Q: The target is an archaeal cobalamin-binding protein.

Target sequence: MSIDESIITLRDAIVALDEDLAEKTTEELIAMDFDINEIIGKGITEAARIIGEKFESMEYFLGELLIAEEIITNSLNRFISVLPAADRIEKKGTVVIATVYGDIHDIGKNLLSQMLKIHGFEVHDLGNNVPSIQVVNKAMETGADIIALSSLMSTTMPSQKEVIEMLTEFGNREKIKIIIGGGSTSPEWNEIIEADGWGKTVWDGIAMAKAIMGVE

Starting nanobody sequence: QVQLQESGGGSVQPGGSLTLSCAASGYTSDIFKMGWFRQAPGKENEGVAAIFMNAKVATYADSVKGRFTISRDNAKDTVYLRMNSLKPEDTAIYYCASRGYGGYSYDGWDYWGQGTQVTVSS

A model of the two together, with the target as the first chain:
Amino acid sequence: MSIDESIITLRDAIVALDEDLAEKTTEELIAMDFDINEIIGKGITEAARIIGEKFESMEYFLGELLIAEEIITNSLNRFISVLPAADRIEKKGTVVIATVYGDIHDIGKNLLSQMLKIHGFEVHDLGNNVPSIQVVNKAMETGADIIALSSLMSTTMPSQKEVIEMLTEFGNREKIKIIIGGGSTSPEWNEIIEADGWGKTVWDGIAMAKAIMGVE
Amino acid sequence: QVQLQESGGGSVQPGGSLTLSCAASGYTSDIFKMGWFRQAPGKENEGVAAIFMNAKVATYADSVKGRFTISRDNAKDTVYLRMNSLKPEDTAIYYCASRGYGGYSYDGWDYWGQGTQVTVSS
């Protein structure tokens, strides 16, 4: 079986939520002369795309997404653990991600967090119900390039603005790009709070993060 | 259902300039990003530049960085590609494309224009 055939098998195992086959195929690929970029692109990213289509079509639900996230994370961690240049792999950028204060909706944020990691970003996921000062402090501590903020309720949207205002007061606004999302938000809100980008879905968030950092 | 109309193509001498326009119509409130692609004779379609409609980000192919500038006018639902210092290698049919918000395809493009010819020759 060729490396390309095994990558397709891994992709299909992830799409099918077949943990045992994904693990077996991961170990088979590690025994070969694999290219991590092909694993990420042809295998993991393509599987995530297909799973997203199944979620949109109501074939998969939140439970399936959580299982997929775990399988993807386990496989990726396994590949990274055997790379001889793991300490030389340059991260594409550093992202602090949170669901804002007063808001506990974190499923879309968690998927974005995992997908950014898969795409080679260093991600600091603060969880949900995160006070704005904690977001700002973590971003400054880590030297974050991007803050990604989720709000799914109109009553919590102002917390996205508060993060921007705090960064401005601390003199850090120009150093950090802020992207926002969540079902309550809009392009108009992005303009009002002067954030750096608005996305409707996880895929929009990934596309913006990659473009901000100038990476593939 | 977004329709894209390119304009501004033509013939110019090496070192010249052209500005392409792409006007979007239809359901334009859903446009996440717009971009320019080109196809030279005997070559595959390649990305040239892209711009996010509601993000402060533009991207460029390495072959055009410093010479081409993409910009947008959201009030007109139009993007522009200003092409300076044109070379014979820039000769191609230039296509406008757009991607809507949503879905799980971050590297795809949903709608395409019909193309406009750019020819760079003496």

A: Every structure and outcome here is a computed prediction, and none has been confirmed by experiment.

Q: With residues numbered sequentially along each chain, what does Y104V in the binder's CDR3 do?

A: The prediction is essentially unchanged. Y104 rests against target E56 and W203 and hydrogen-bonds to W203 through the backbone. Valine has a much shorter reach, but the variant's placement is too uncertain to say what it retains. The starting design remains the parent sequence.

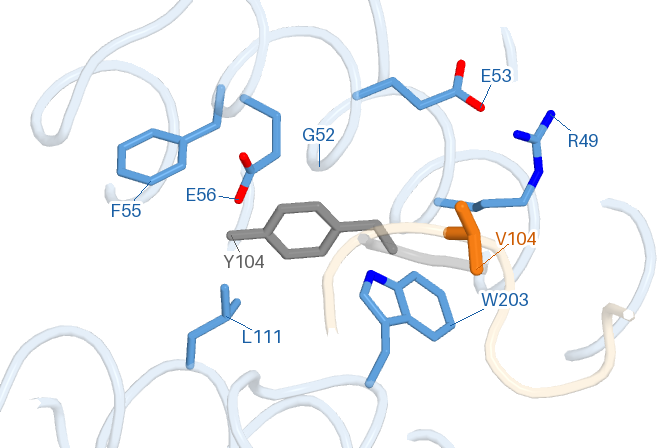
Y104V near target E56 and W203, with the old side chain gray, the new one orange and target residues blue. In every panel, a dashed line is a polar contact in that particular model; the discussion ignores those that don't recur across predictions.

Q: What about Y106F, also in CDR3?

A: The modelled interface holds roughly level, so the mutation is not kept. Y106 lies against target H119 and W203 and hydrogen-bonds to H119. Phenylalanine lacks the hydroxyl, which may therefore matter little, though this variant's pose is unreliable too.

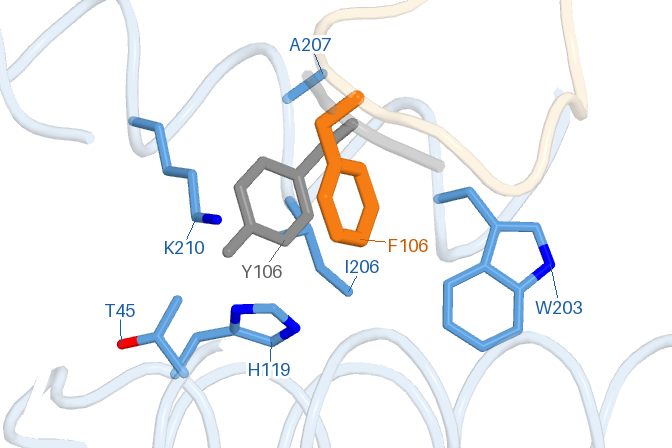
Y106F with target H119, W203 and I206.

Q: How does D30P+F32Y in CDR1 fare?

A: It comes out behind in the prediction, with no dependable pose. Binder D30 only grazes target K200, whereas F32 sits on the helix carrying D204, A207 and M208. A hydroxyl may suit that largely nonpolar spot poorly, or proline may distort the loop.

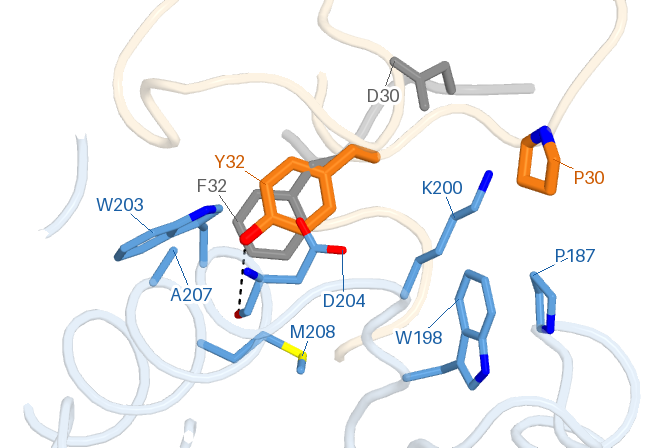
D30P+F32Y with target K200, D204, A207 and M208.

Q: What happens with A55L in CDR2?

A: The modelled interface improves greatly. A55 touches only target M208, while leucine also reaches G197 on a strand and I212 on the helix. The longer hydrophobic side chain probably fills space that alanine leaves empty between them. Binder F52 loses its contact with M208, evidently an affordable cost. This variant becomes the parent sequence.

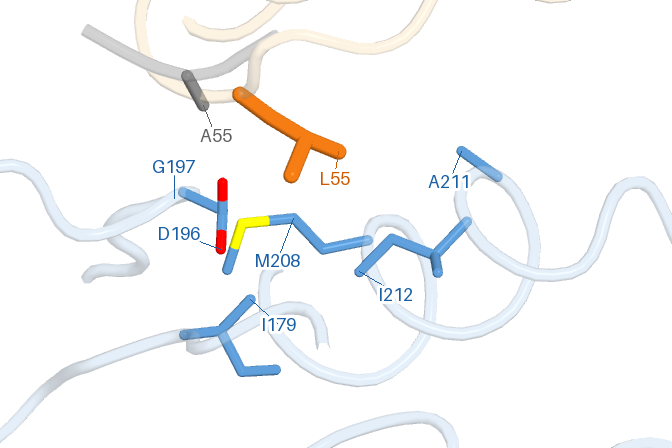
A55L among target G197, M208 and I212.

Q: And F32R in CDR1?

A: This comes out far behind in the prediction. Arginine could in principle pair with target D204, but no trustworthy pose emerges. The likely problem is that a flexible, charged side chain replaces the ring covering nonpolar A207 and M208.

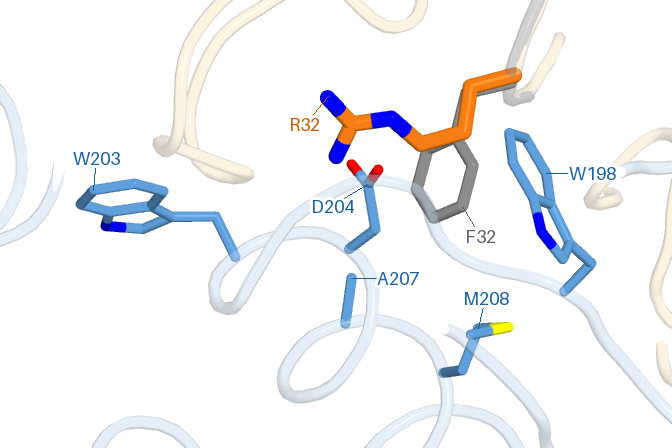
F32R beside target D204, A207 and M208.

Q: What does N54L+L55I do to CDR2?

A: The prediction stays about even. Binder N54 touches target P187 and shares a backbone hydrogen bond with W198; L54 loses that bond but leans on P187, N190 and W198. I55 keeps M208, gives up G197 and I212, and meets D196, taking over the backbone bond to it from binder K56.

Elsewhere, binder Y101 gains target P187 and binder T59 leaves target A211. Gains and losses seem to cancel, and the parent sequence stands.

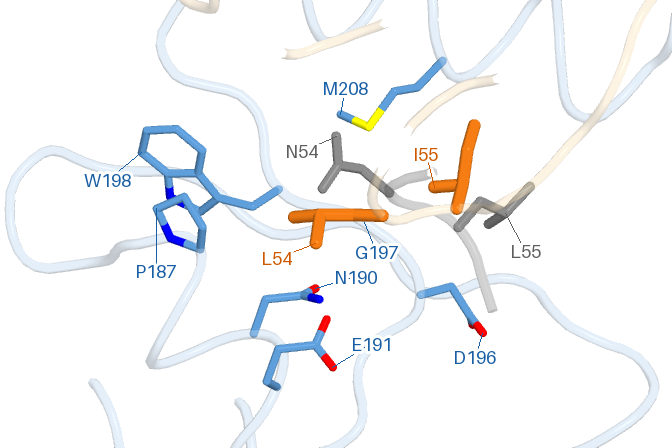
N54L+L55I with target P187, N190, D196, W198 and M208.

Q: How about F32W+Y104L, spanning CDR1 and CDR3?

A: The modelled interface deteriorates sharply, and the binder cannot be placed reliably. Tryptophan may be too bulky for F32's seat on target D204, A207 and M208. Leucine also removes the Y104 ring, which in this parent sequence contacts target G41 and W203. Either mutation could be responsible.

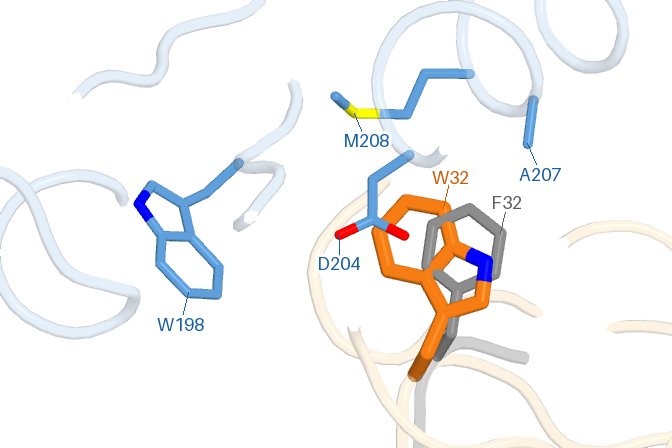
F32W with target W198, D204, A207 and M208.

Q: What comes of Y101F+G102L in CDR3?

A: The pair falls far behind in the prediction and leaves the pose uncertain. Binder Y101 lies against target W198 and K200, and G102 skims K200, T201 and D204. Losing a hydroxyl is the smaller chemical change, so crowding by leucine is a plausible cause, though unproven.

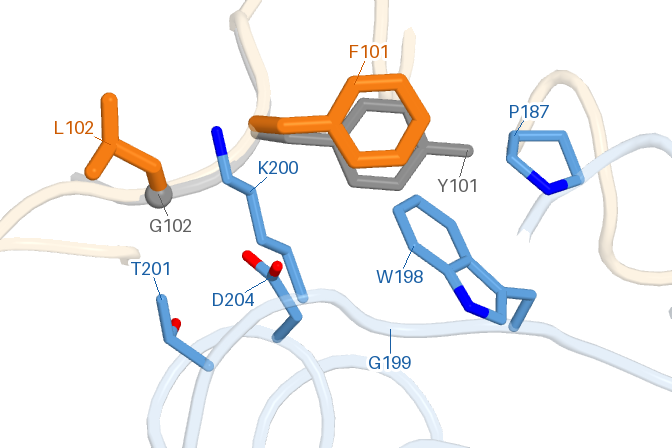
Y101F+G102L near target W198, K200, T201 and D204.

Q: And R99Y in the same loop?

A: The modelled interface deteriorates. Binder R99 forms a salt bridge with target D204, while tyrosine finds no lasting contact with the target. Losing that charge pairing probably explains the setback.

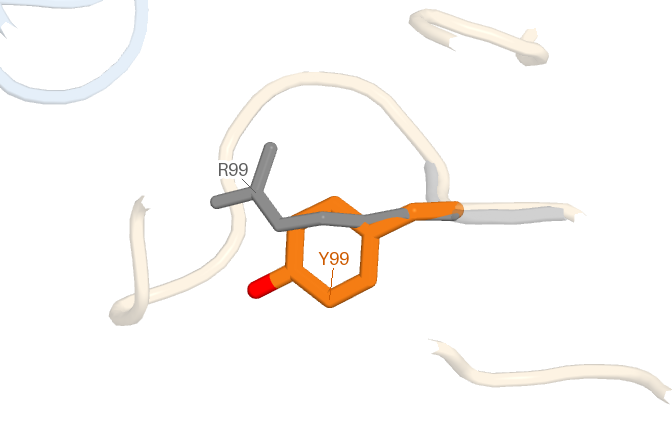
R99Y, with no target residue near enough to be drawn.

Q: What does Y101V+G102L give?

A: It lands far behind in the prediction, without a credible pose. Valine removes the ring that meets target W198 and K200, and leucine again adds bulk beside T201 and D204. G102L is common to both poor pairs, which points toward it without clearing either mutation at 101.

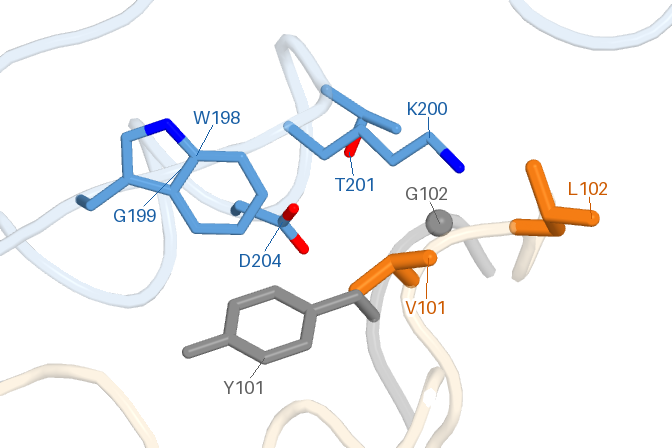
Y101V+G102L with target W198, K200, T201 and D204.

Q: How does F52Y+Y104P, in CDR2 and CDR3, turn out?

A: It comes out ahead in the prediction and becomes the parent sequence. Binder Y52 touches target A211 just as phenylalanine does. P104 gives up target G41 and the backbone bond to W203, but nestles against target G52, E53, E56 and W203. Binder Y101 gains target D204, while T59 loses A211.

Proline may hold the loop in a shape that fits this surface, but the credit cannot be divided between the mutations.

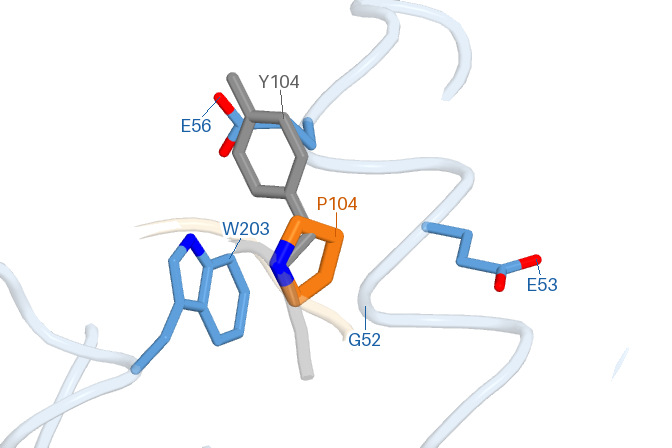
Y104P against target G52, E53, E56 and W203.

Q: What about G103N+Y106I in CDR3?

A: The modelled interface improves, and both mutations are carried forward. Binder G103 brushes target T201 and W203, and asparagine brushes only W203. I106 abandons tyrosine's contact and hydrogen bond with target H119, keeps W203 and I206, and adds A207. Binder D107 gains a salt bridge to target K210, while P104 loses target G52.

A compact hydrophobic side chain may suit this helix face and let the loop settle closer, although N103 could also contribute by shaping the backbone.

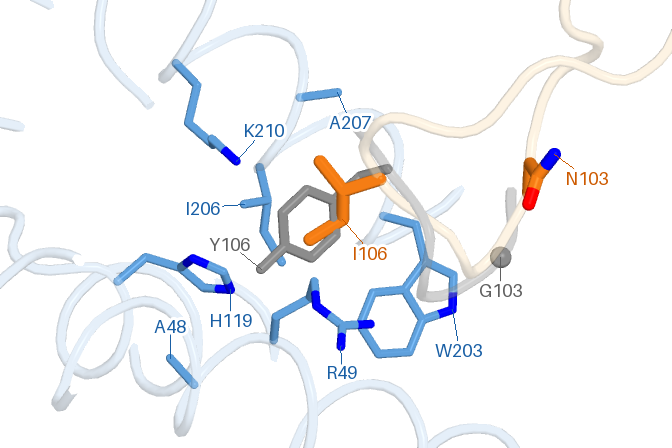
G103N+Y106I with target H119, W203, I206, A207 and K210.

Q: What is the effect of Y52F+Y101F, which removes hydroxyls from CDR2 and CDR3?

A: The variant comes out behind in the prediction. Binder F52 keeps target A211 and adds A207, and F101 meets W198, K200 and D204 just as tyrosine does. The contacts do not explain the loss, but at least one hydroxyl appears useful.

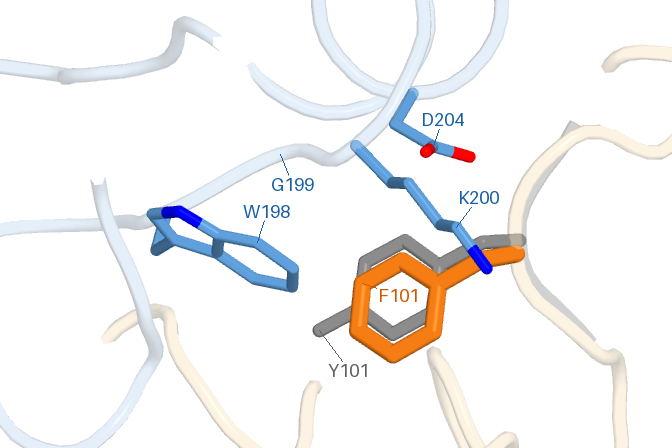
Y101F with target W198, K200 and D204.

Q: And Y101K+D107F in CDR3?

A: The modelled interface deteriorates badly, and no pose can be trusted. Lysine replaces the ring on target W198 and brings positive charge toward K200. Phenylalanine removes binder D107's unfavorable proximity to target E216, but also its salt bridge to K210. Either the ring or the bridge could be the costly loss.

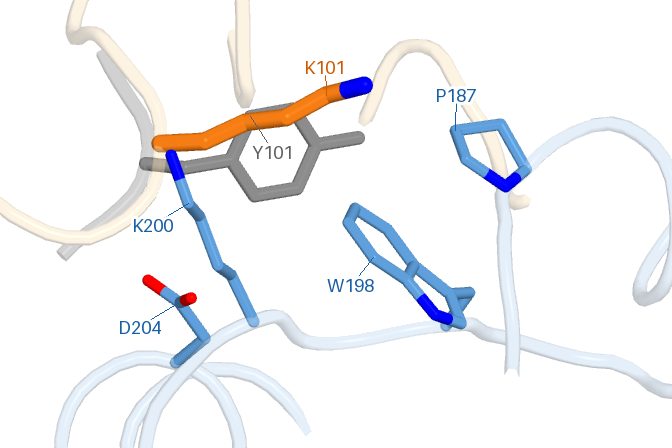
Y101K near target W198, K200 and D204.

Q: How does N54H+L55I in CDR2 fare?

A: The prediction puts it far behind. H54 loses asparagine's backbone bond to target W198 and only skims P187, N190, E191 and D196. I55 keeps M208 but loses G197 and I212, and binder K56 loses its backbone bond to target D196.

Unlike N54L+L55I, made in an earlier parent sequence, this pair offers little in exchange. The loop seems to loosen from the target's strand edge.

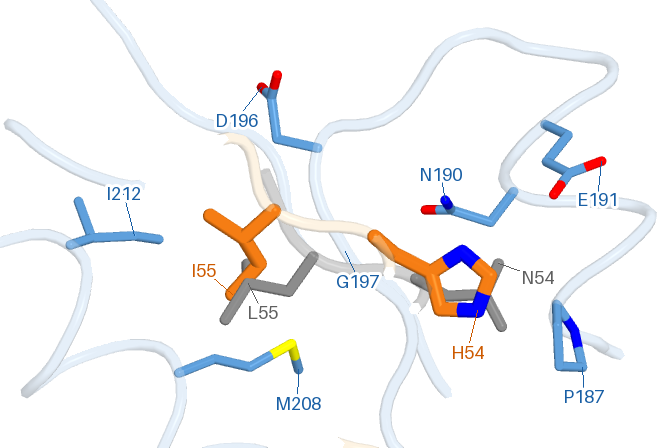
N54H+L55I with target P187, D196, G197, M208 and I212.

Q: What does G102F do in CDR3?

A: The modelled interface deteriorates steeply, leaving the binder's position unclear. In the parent sequence, the backbone of G102 hydrogen-bonds to target D204. There is probably no room for a large side chain, or the loop needs a bend that glycine adopts most easily. Either reading also fits the G102L pairs.

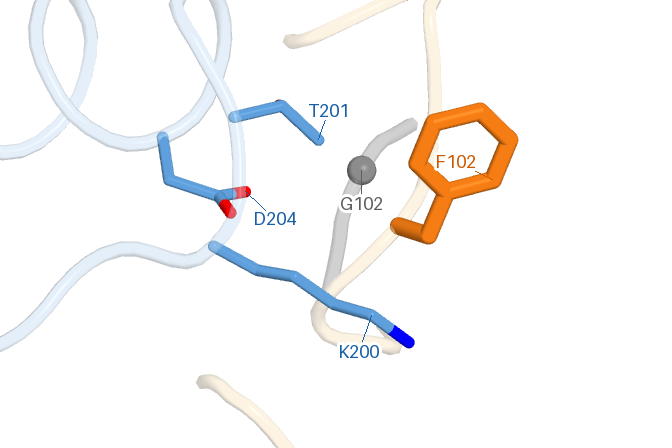
G102F beside target K200, T201 and D204.

Q: What about N103P+P104L, which shifts the proline along CDR3?

A: It comes out well behind in the prediction. P103 makes only glancing contact with target E56 and W203, much as N103 does with W203. L104 holds no consistent contact, whereas P104 rests on both residues. A new salt bridge from binder D30 to target K200 does not compensate. Where the proline sits seems to matter for the loop's shape.

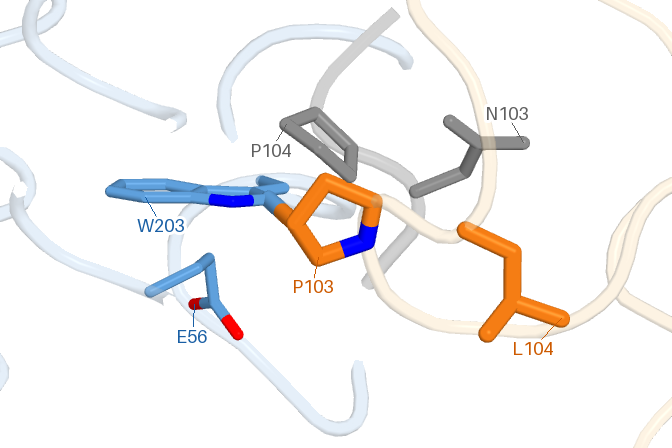
N103P+P104L with target E56 and W203.

Q: And F32L+G102R, in CDR1 and CDR3?

A: Here the modelled interface deteriorates severely, with no reliable pose. Leucine is hydrophobic but lacks F32's flat ring over target D204, A207 and M208. Arginine might seem a partner for D204, yet it adds bulk where binder G102 approaches by its backbone. The result fits earlier setbacks at both positions without separating them.

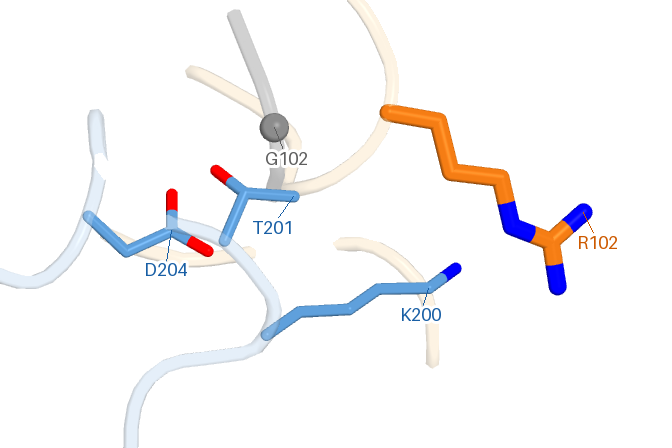
G102R near target K200, T201 and D204.

Q: Which design is best overall?

A: The one carrying F52Y+A55L+G103N+Y104P+Y106I. It comes out far ahead of the start in the prediction, and its interface is modelled with confidence.

Final sequence: QVQLQESGGGSVQPGGSLTLSCAASGYTSDIFKMGWFRQAPGKENEGVAAIYMNLKVATYADSVKGRFTISRDNAKDTVYLRMNSLKPEDTAIYYCASRGYGNPSIDGWDYWGQGTQVTVSS

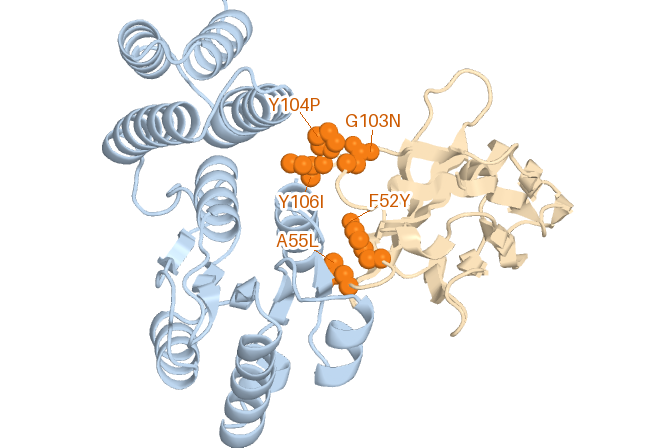
The final complex, with the target pale blue, the binder pale orange and side chains that differ from the start as orange spheres.

Q: What does this target want from a binder?

A: The predictions favor hydrophobic cover along the target's helix from W203 to I212. Binder L55, reaching target G197, M208 and I212, is the clearest gain from a single mutation. Binder F32 covers A207 and M208, Y52 and V57 meet A211, and I106 lies on W203, I206 and A207. P104 fits against target E56 and W203, although proline and isoleucine each arrive with a partner mutation.

Around that core, they favor a tyrosine at binder 101 against target W198 and K200, and glycine at 102 beside D204. Backbone bonds from binder N54 and K56 hold target W198 and D196, and binder D107 pairs with target K210. Arginine at 99 is preferred to tyrosine, though its bridge to D204 is not among the final contacts.

The predictions argue against bulky side chains at binder 102 and against arginine at 32, where other replacements also fare poorly in pairs. With less certainty, they discourage removing the ring at 101, moving the proline from 104, or giving up CDR2's backbone bonds without new contacts in return.